# Fitting a helical minibinder to an Opitutaceae response regulator

A phenylalanine stood at the start of one target helix, with leucines nearby and charged side chains around them. This site belonged to a response regulator transcription factor from Opitutaceae, and its partner was a 66-residue minibinder. Every structure, gain, loss and tie described here was computed rather than measured.

Target sequence: MVEEPTNALWRVLIVEDDAMLASLLARAIQREDDLALLGIASSLAEANKLIITAPPELVLLDLSLGRGPDAESGWRLLETWPAALPKPHWIVVTGQPETAHLRRALDLELGGYVTKSEPFETLLAALREVREGRQYYSSGALRLLVEKPAAAPGLGQLTPRERDVLRAAGDGLSVRQTAARLGLSENTVKTHRKSLMAKLDLHDAVAVARYALAAGLSVGHG

Starting binder: MDEDEEMVKGLSLADLQFILSVINALEKMGASKEEIEEAYKKLFKLFAAYVKVVDKYVEEQKKKNQ

Predicted complex (target, then binder):
Amino acid sequence: MVEEPTNALWRVLIVEDDAMLASLLARAIQREDDLALLGIASSLAEANKLIITAPPELVLLDLSLGRGPDAESGWRLLETWPAALPKPHWIVVTGQPETAHLRRALDLELGGYVTKSEPFETLLAALREVREGRQYYSSGALRLLVEKPAAAPGLGQLTPRERDVLRAAGDGLSVRQTAARLGLSENTVKTHRKSLMAKLDLHDAVAVARYALAAGLSVGHG
Amino acid sequence: MDEDEEMVKGLSLADLQFILSVINALEKMGASKEEIEEAYKKLFKLFAAYVKVVDKYVEEQKKKNQ
């Protein structure tokens, strides 16, 4: 394993599909004396184009890229990293913390893992620790190993189809749009909505939409 | 596609809260007042679009679930 000189600039690739967040992260990176922005990728396709041109030293990786039918898992970038390119340091930044993802990051000995439920200063700390050759797993993330996954109440009771219907509601899709995405009839989607509402103790469509949005259910497929 | 729907595609309330924390941190890191004001204007526009899209979806579901 080759250590980089401490005075070298690390080129950072931001993999984040929200343009405003990505721009703000880029500005924060550019204010760090030992970091340089390589670029922003809002999709795996964009990320793959950038890394071939100039491989980064550090990747800020959102595990969930996009919403709806085009959603992608950030894990795919790590899984498909070209063998011919040097491996970067990885810091996972996730809005949907799950024990399985954290366990995977630990098993792979990734540089860092932080959540979007924690203030940005936590990500800054991770950047600095990883730059100094250490690992940084935030305290909020590590609590997942001691506690049951912090899912919205009742999510474990849903069938896979009910979760798909709830996720579509969180993405803002109508019943018709949900039916089209999932290859189901509108009546079948309505039946799934009634079932998930009963399981989650939700009493109307407003509550379903608010529950899905509050839970951030547009998670990656990794 | 509605401009508001495209603007907030894939966002949650938690994402908006994280964006706010980044803006606050940039201010502490010495970003100019102009830069910070522009960022807050964008965040307010984004939040307003988010609320409109959620409200529209809720009203449409009330009609269909009647």

Edits were made to the binder, and each design was compared with the running best, initially the starting sequence.

## 1. L26F/Y50F

Phenylalanine replaced binder L26 in helix 2 and Y50 in helix 3. Neither had known contacts, because the starting binder could not be placed reliably. The design ranked worse and was dropped. Its placement was also uncertain, leaving no structural explanation.

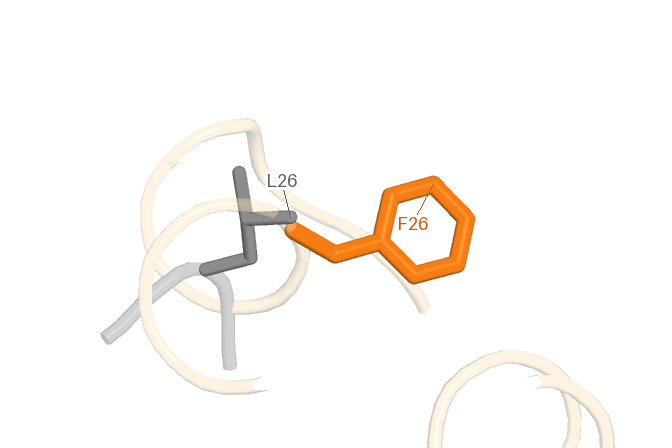
L26F, with the old binder laid onto the new pose, the old side chain gray and the new one orange; target residues, blue elsewhere, are too distant to appear. These views use one predicted model apiece and draw its polar contacts as dashes; only those that persist from model to model count as bonds in the text.

## 2. L11I/S21M

Binder loop residue L11 became isoleucine, and S21 in helix 2 became the longer, nonpolar methionine. Their original partners were unknown. The predicted effect was negative, so the starting sequence remained. No dependable interface emerged to show why.

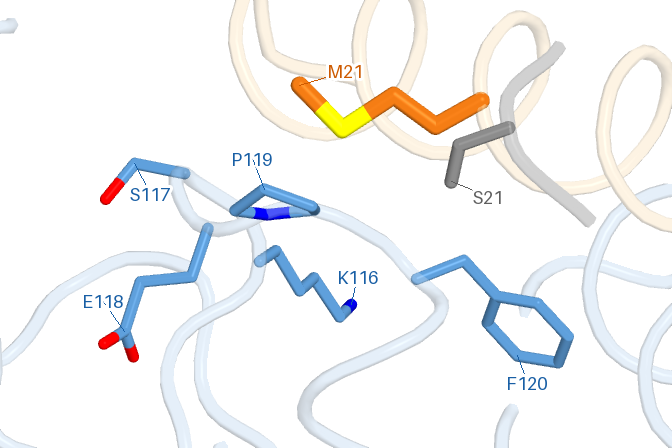
S21M beside the target stretch from K116 to F120.

## 3. F18W

Binder F18 in helix 2, also without assigned contacts, was enlarged to tryptophan. The edit was computed to be unfavorable and was set aside. The complex stayed too uncertain to judge the ring's fit.

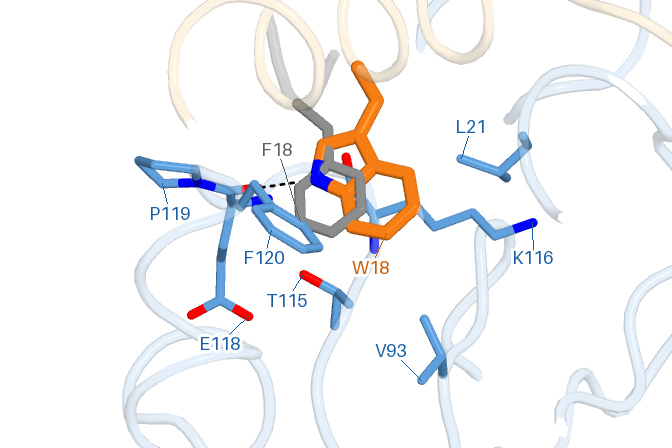
F18W among target residues including L21, V93, K116 and F120.

## 4. L46V

In helix 3, binder L46, whose partners were unknown, was shortened to valine. This design ranked better and became the running best. The binder now had a credible pose, with V46 against target M20. The smaller side chain may have let the helix settle against that methionine.

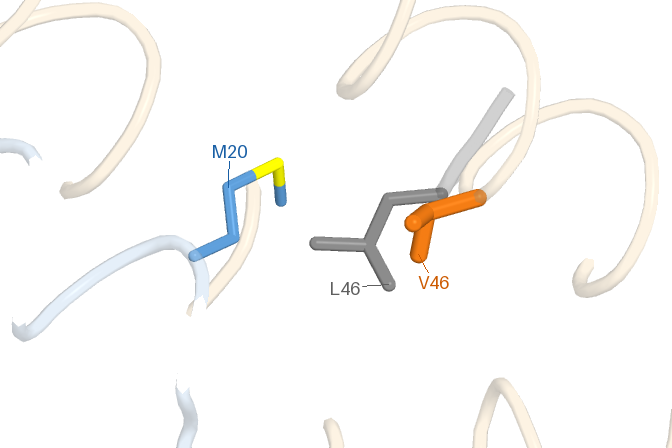
L46V next to target M20.

## 5. A14M/A31P

Binder A14 in helix 2 had grazed target K116, and binder A31, in a loop, had grazed target R31. Changing them to methionine and proline was predicted to impair binding severely, and design 4 was retained. The binder lost its defined placement. Crowding from methionine or proline's restriction of the backbone could have been responsible.

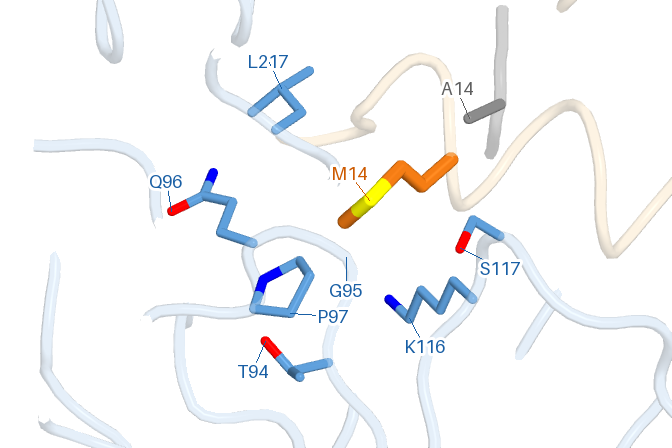
A14M laid onto the earlier pose, near target G95, Q96, K116 and S117.

## 6. G10N/F18M/M29Q

Binder G10, in a loop, had brushed target R67. In helix 2, F18 had nestled among target L21, V93, K116 and F120, while M29 lay against target A28 and R31. With asparagine, methionine and glutamine in their respective places, predicted affinity was far lower, and the edits were discarded. No reliable pose remained. Losing an aromatic ring, making position 29 polar and giving up glycine's flexibility were all plausible costs.

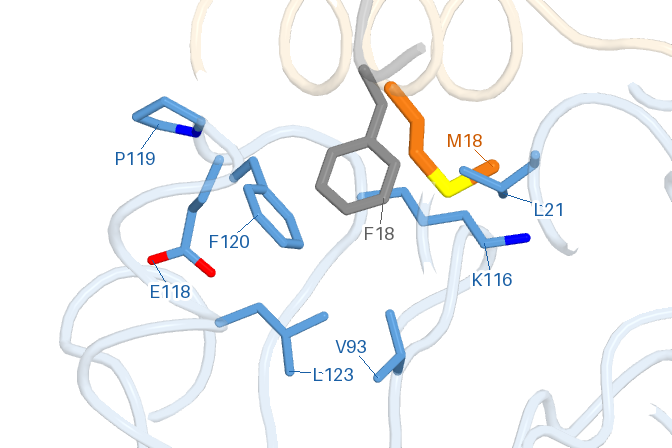
F18M laid onto the earlier pose, amid target L21, V93, K116 and F120.

## 7. F18W

Tryptophan was tried at binder position 18 in the L46V background, where phenylalanine contacted target L21, V93, K116 and F120. The design ranked far worse, leaving the running best unchanged. Its docking became uncertain, suggesting that this version of the binder could not readily seat the larger ring.

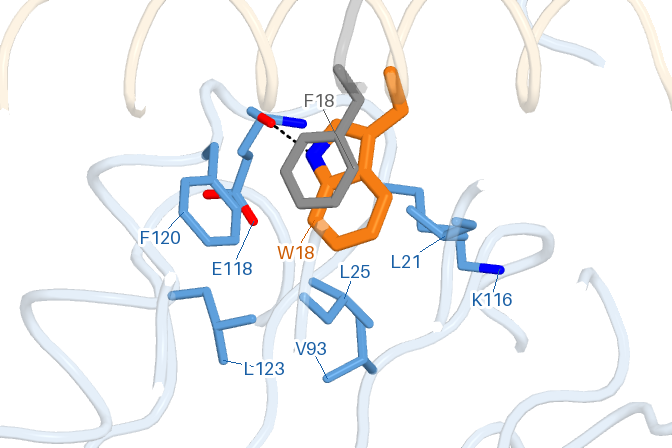
F18W with target L21, L25, V93, K116, F120 and L123.

## 8. I19M/A39L

Binder I19 in helix 2, which had rested on target M20 and L21, became methionine. A39 in helix 3, which had scarcely reached target L24, became leucine. The pair was predicted to improve binding and was carried forward.

Binder M19 kept both partners and added target L24, while L39 packed against target L24 and R27. The longer side chains probably covered this hydrophobic patch more fully, although neither was tested alone. Elsewhere, binder L11 met target D18, binder D15 formed a salt bridge with target K116, and binder K42 reached target M20. Binder L26, E35 and V46 lost their packing against target L24, R27 and M20, respectively.

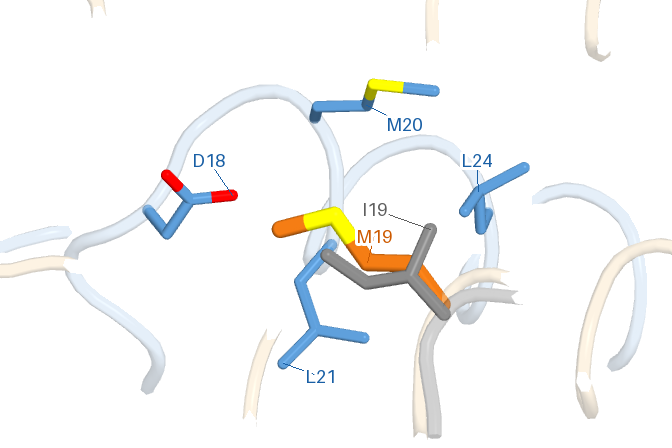
I19M beside target D18, M20, L21 and L24.

## 9. L11I/F18I/S21D

Isoleucine replaced both binder L11, which had touched target D18, and F18, which had occupied the pocket by target V93 and F120. Aspartate replaced binder S21, which had contacted target P119 and hydrogen-bonded to the backbone of target F120. The predicted effect was strongly negative, so design 8 stood. The binder could no longer be positioned with confidence. Isoleucine may have filled the pocket poorly, or a charge may have been costly in serine's close quarters.

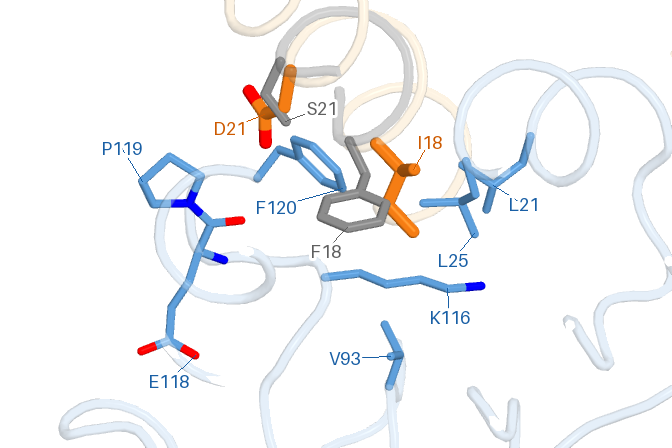
F18I and S21D laid onto the earlier pose, with target L21, V93, P119 and F120.

## 10. E35D/L39P

In helix 3, binder E35, salt-bridged to target R27, was shortened to aspartate, and L39, lying against target L24 and R27, became proline. This was computed to be highly unfavorable and was not kept. No trustworthy pose was found. Proline lacks the backbone hydrogen-bond donor that a helix uses and probably disturbed helix 3, while aspartate may have fallen short of the arginine.

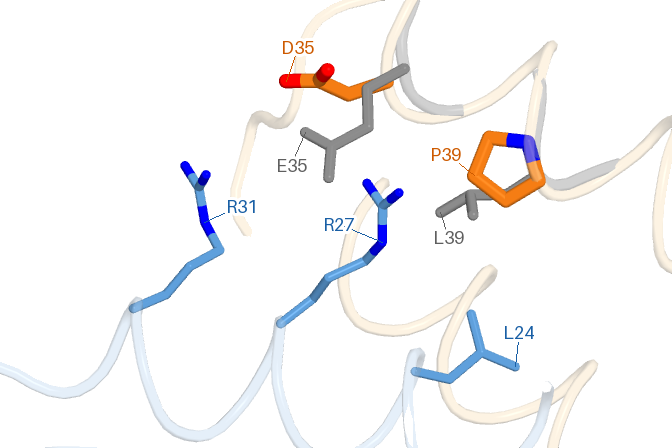
L39P and E35D laid onto the earlier pose, facing target L24, R27 and R31.

## 11. D15N/S21L/A31E

Binder D15 in helix 2 had paired with target K116, S21 had bonded to the target F120 backbone, and A31 had lightly touched target R31. With asparagine, leucine and glutamate substituted, the design ranked far worse and was abandoned.

The pose shifted. Binder N15 hydrogen-bonded to target E16 and K116, and binder E31 formed salt bridges with target R27 and R31, but the new leucine only skimmed target residues 116 to 120. These additions apparently could not offset losing the original salt bridge, the backbone hydrogen bond and some packing by binder L11 and M29.

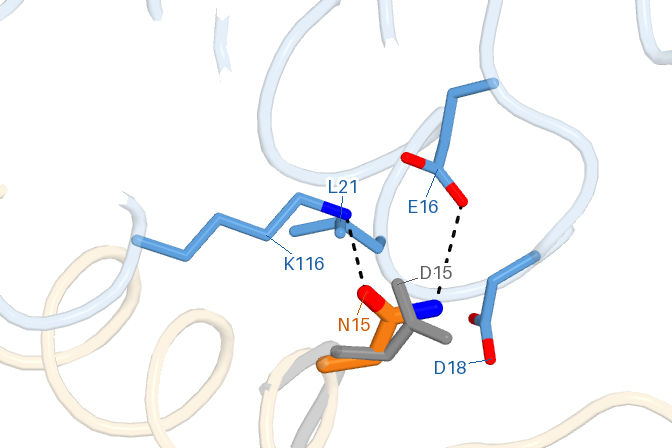
D15N, with the old binder laid onto the new pose, near target E16, D18, L21 and K116.

## 12. F18Y/K28R/L43Y

Tyrosine replaced binder F18 in the pocket and L43, which had leaned on target M20 from helix 3. Arginine replaced binder K28 in helix 2, the salt-bridge partner of target E121. Predicted affinity was about the same, and design 8 remained the running best.

Binder Y18 and R28 preserved the old contacts, whereas Y43 only grazed target M20. Binder A14 gained contact with target G95, and D15 approached target L21 and the like-charged E16. Conserving the ring and the positive charge likely maintained the interface, though opposing effects could have cancelled.

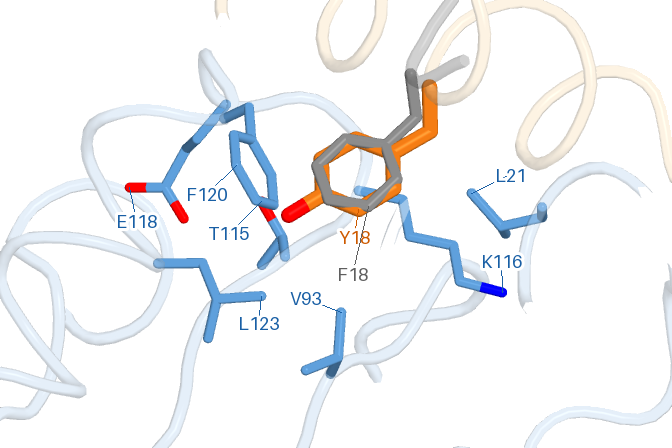
F18Y surrounded by target L21, V93, K116, F120 and L123.

## 13. A14Y

Binder A14, in marginal contact with target K116, became tyrosine. The edit was predicted to impair binding and was dropped. Y14 did pack against target S117, so the contacts alone did not explain the result. Its bulk may have been awkward beside that loop.

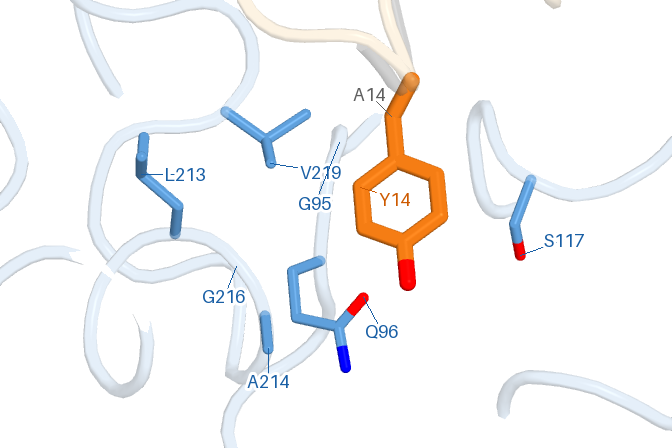
A14Y, with the old binder laid onto the new pose, near target G95, Q96, S117 and V219.

## 14. D15E/Y50F

Binder D15, salt-bridged to target K116, was lengthened to glutamate, and Y50, which had no persistent target contact, lost its hydroxyl. The predicted effect was positive, and both edits joined the running best.

Binder E15 kept the salt bridge and also packed against target K116, despite lying near the like-charged target D62. Binder F18 gained contact with target P119, while F50 still had no steady partner. Glutamate's extra methylene offered a plausible explanation, but an indirect contribution from F50 could not be excluded.

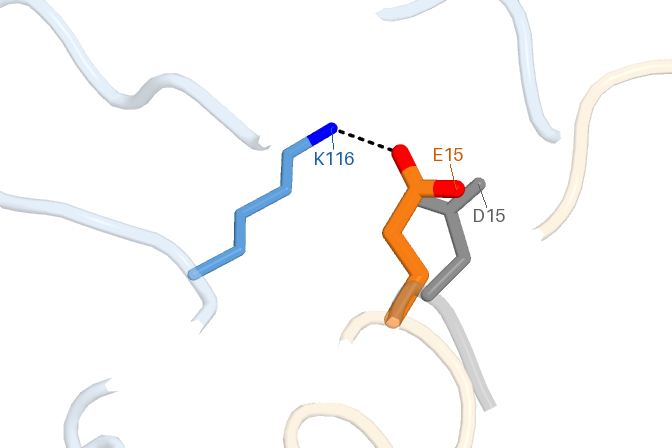
D15E beside target K116.

## 15. A14V/F18W/E37K

Binder A14, still just brushing target K116, became valine. F18, against target L21, V93, K116, P119 and F120, became tryptophan. E37 in helix 3, without a lasting target contact, became lysine. The design ranked better and was kept.

Binder V14 packed against target K116 and S117. W18 gave up target P119 but reached target L25 and L123 and hydrogen-bonded to the backbone of target E118. K37 made no steady contact, and binder K9 and S21 lost their packing against target R67 and P119, respectively. Tryptophan alone had twice ranked worse, so its fit here probably depended on the accompanying edits or those accumulated since design 7.

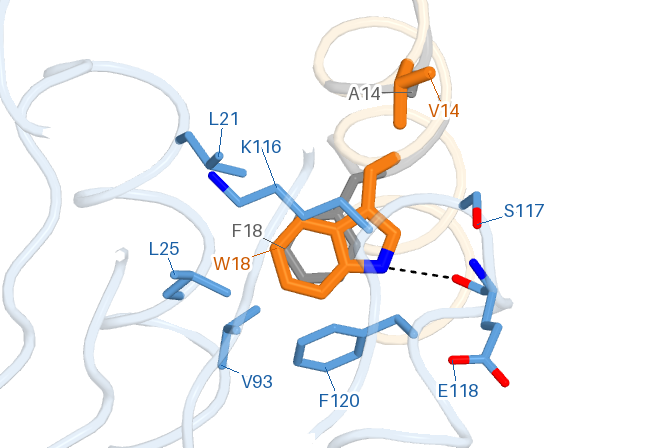
F18W and A14V, with the old binder laid onto the new pose, among target L21, L25, K116, S117, E118 and F120.

## What the predictions favored

Design 15 was the overall best. It carried A14V/D15E/F18W/I19M/E37K/A39L/L46V/Y50F, ranked far better than the start and had a confidently modelled interface.

Final binder: MDEDEEMVKGLSLVELQWMLSVINALEKMGASKEEIKELYKKLFKVFAAFVKVVDKYVEEQKKKNQ

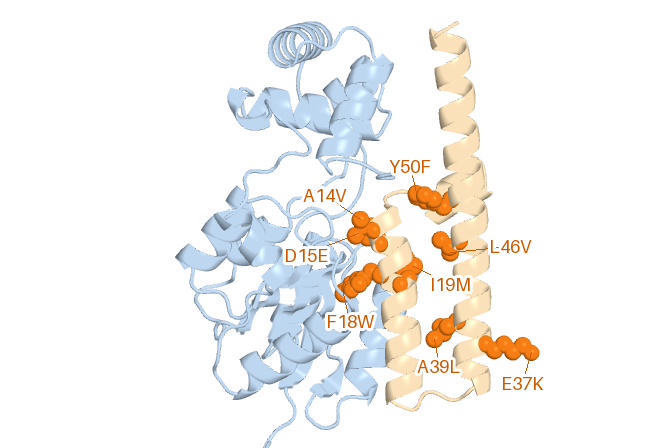
The final complex, with the target pale blue, the binder pale orange and side chains changed from the start as orange spheres.

The predictions favored an aromatic ring at binder position 18, in the pocket lined by target L21, V93, K116 and F120. Phenylalanine served, tyrosine appeared tolerated, and tryptophan was favored only in the final combination. Nonpolar binder residues M19, V22, I23 and L39 covered target L24, with binder L43 on target M20 and binder M29 by target A28 and L124. The shorter valine at position 46 first yielded a defined pose, although its own contact later disappeared.

Around this core, the favored designs paired an acid at position 15, ultimately glutamate, with target K116, binder K28 with target E121, and binder E35 with target R27 and R31. They also kept serine at position 21 for the target F120 backbone, and a compact alanine or valine at 14.

The predictions argued against bulk at position 14. Designs with a nonaromatic residue at 18, larger or charged replacements at 21, glutamine at 29, or proline at 31 or 39 also ranked worse, though those edits were tested only in combinations.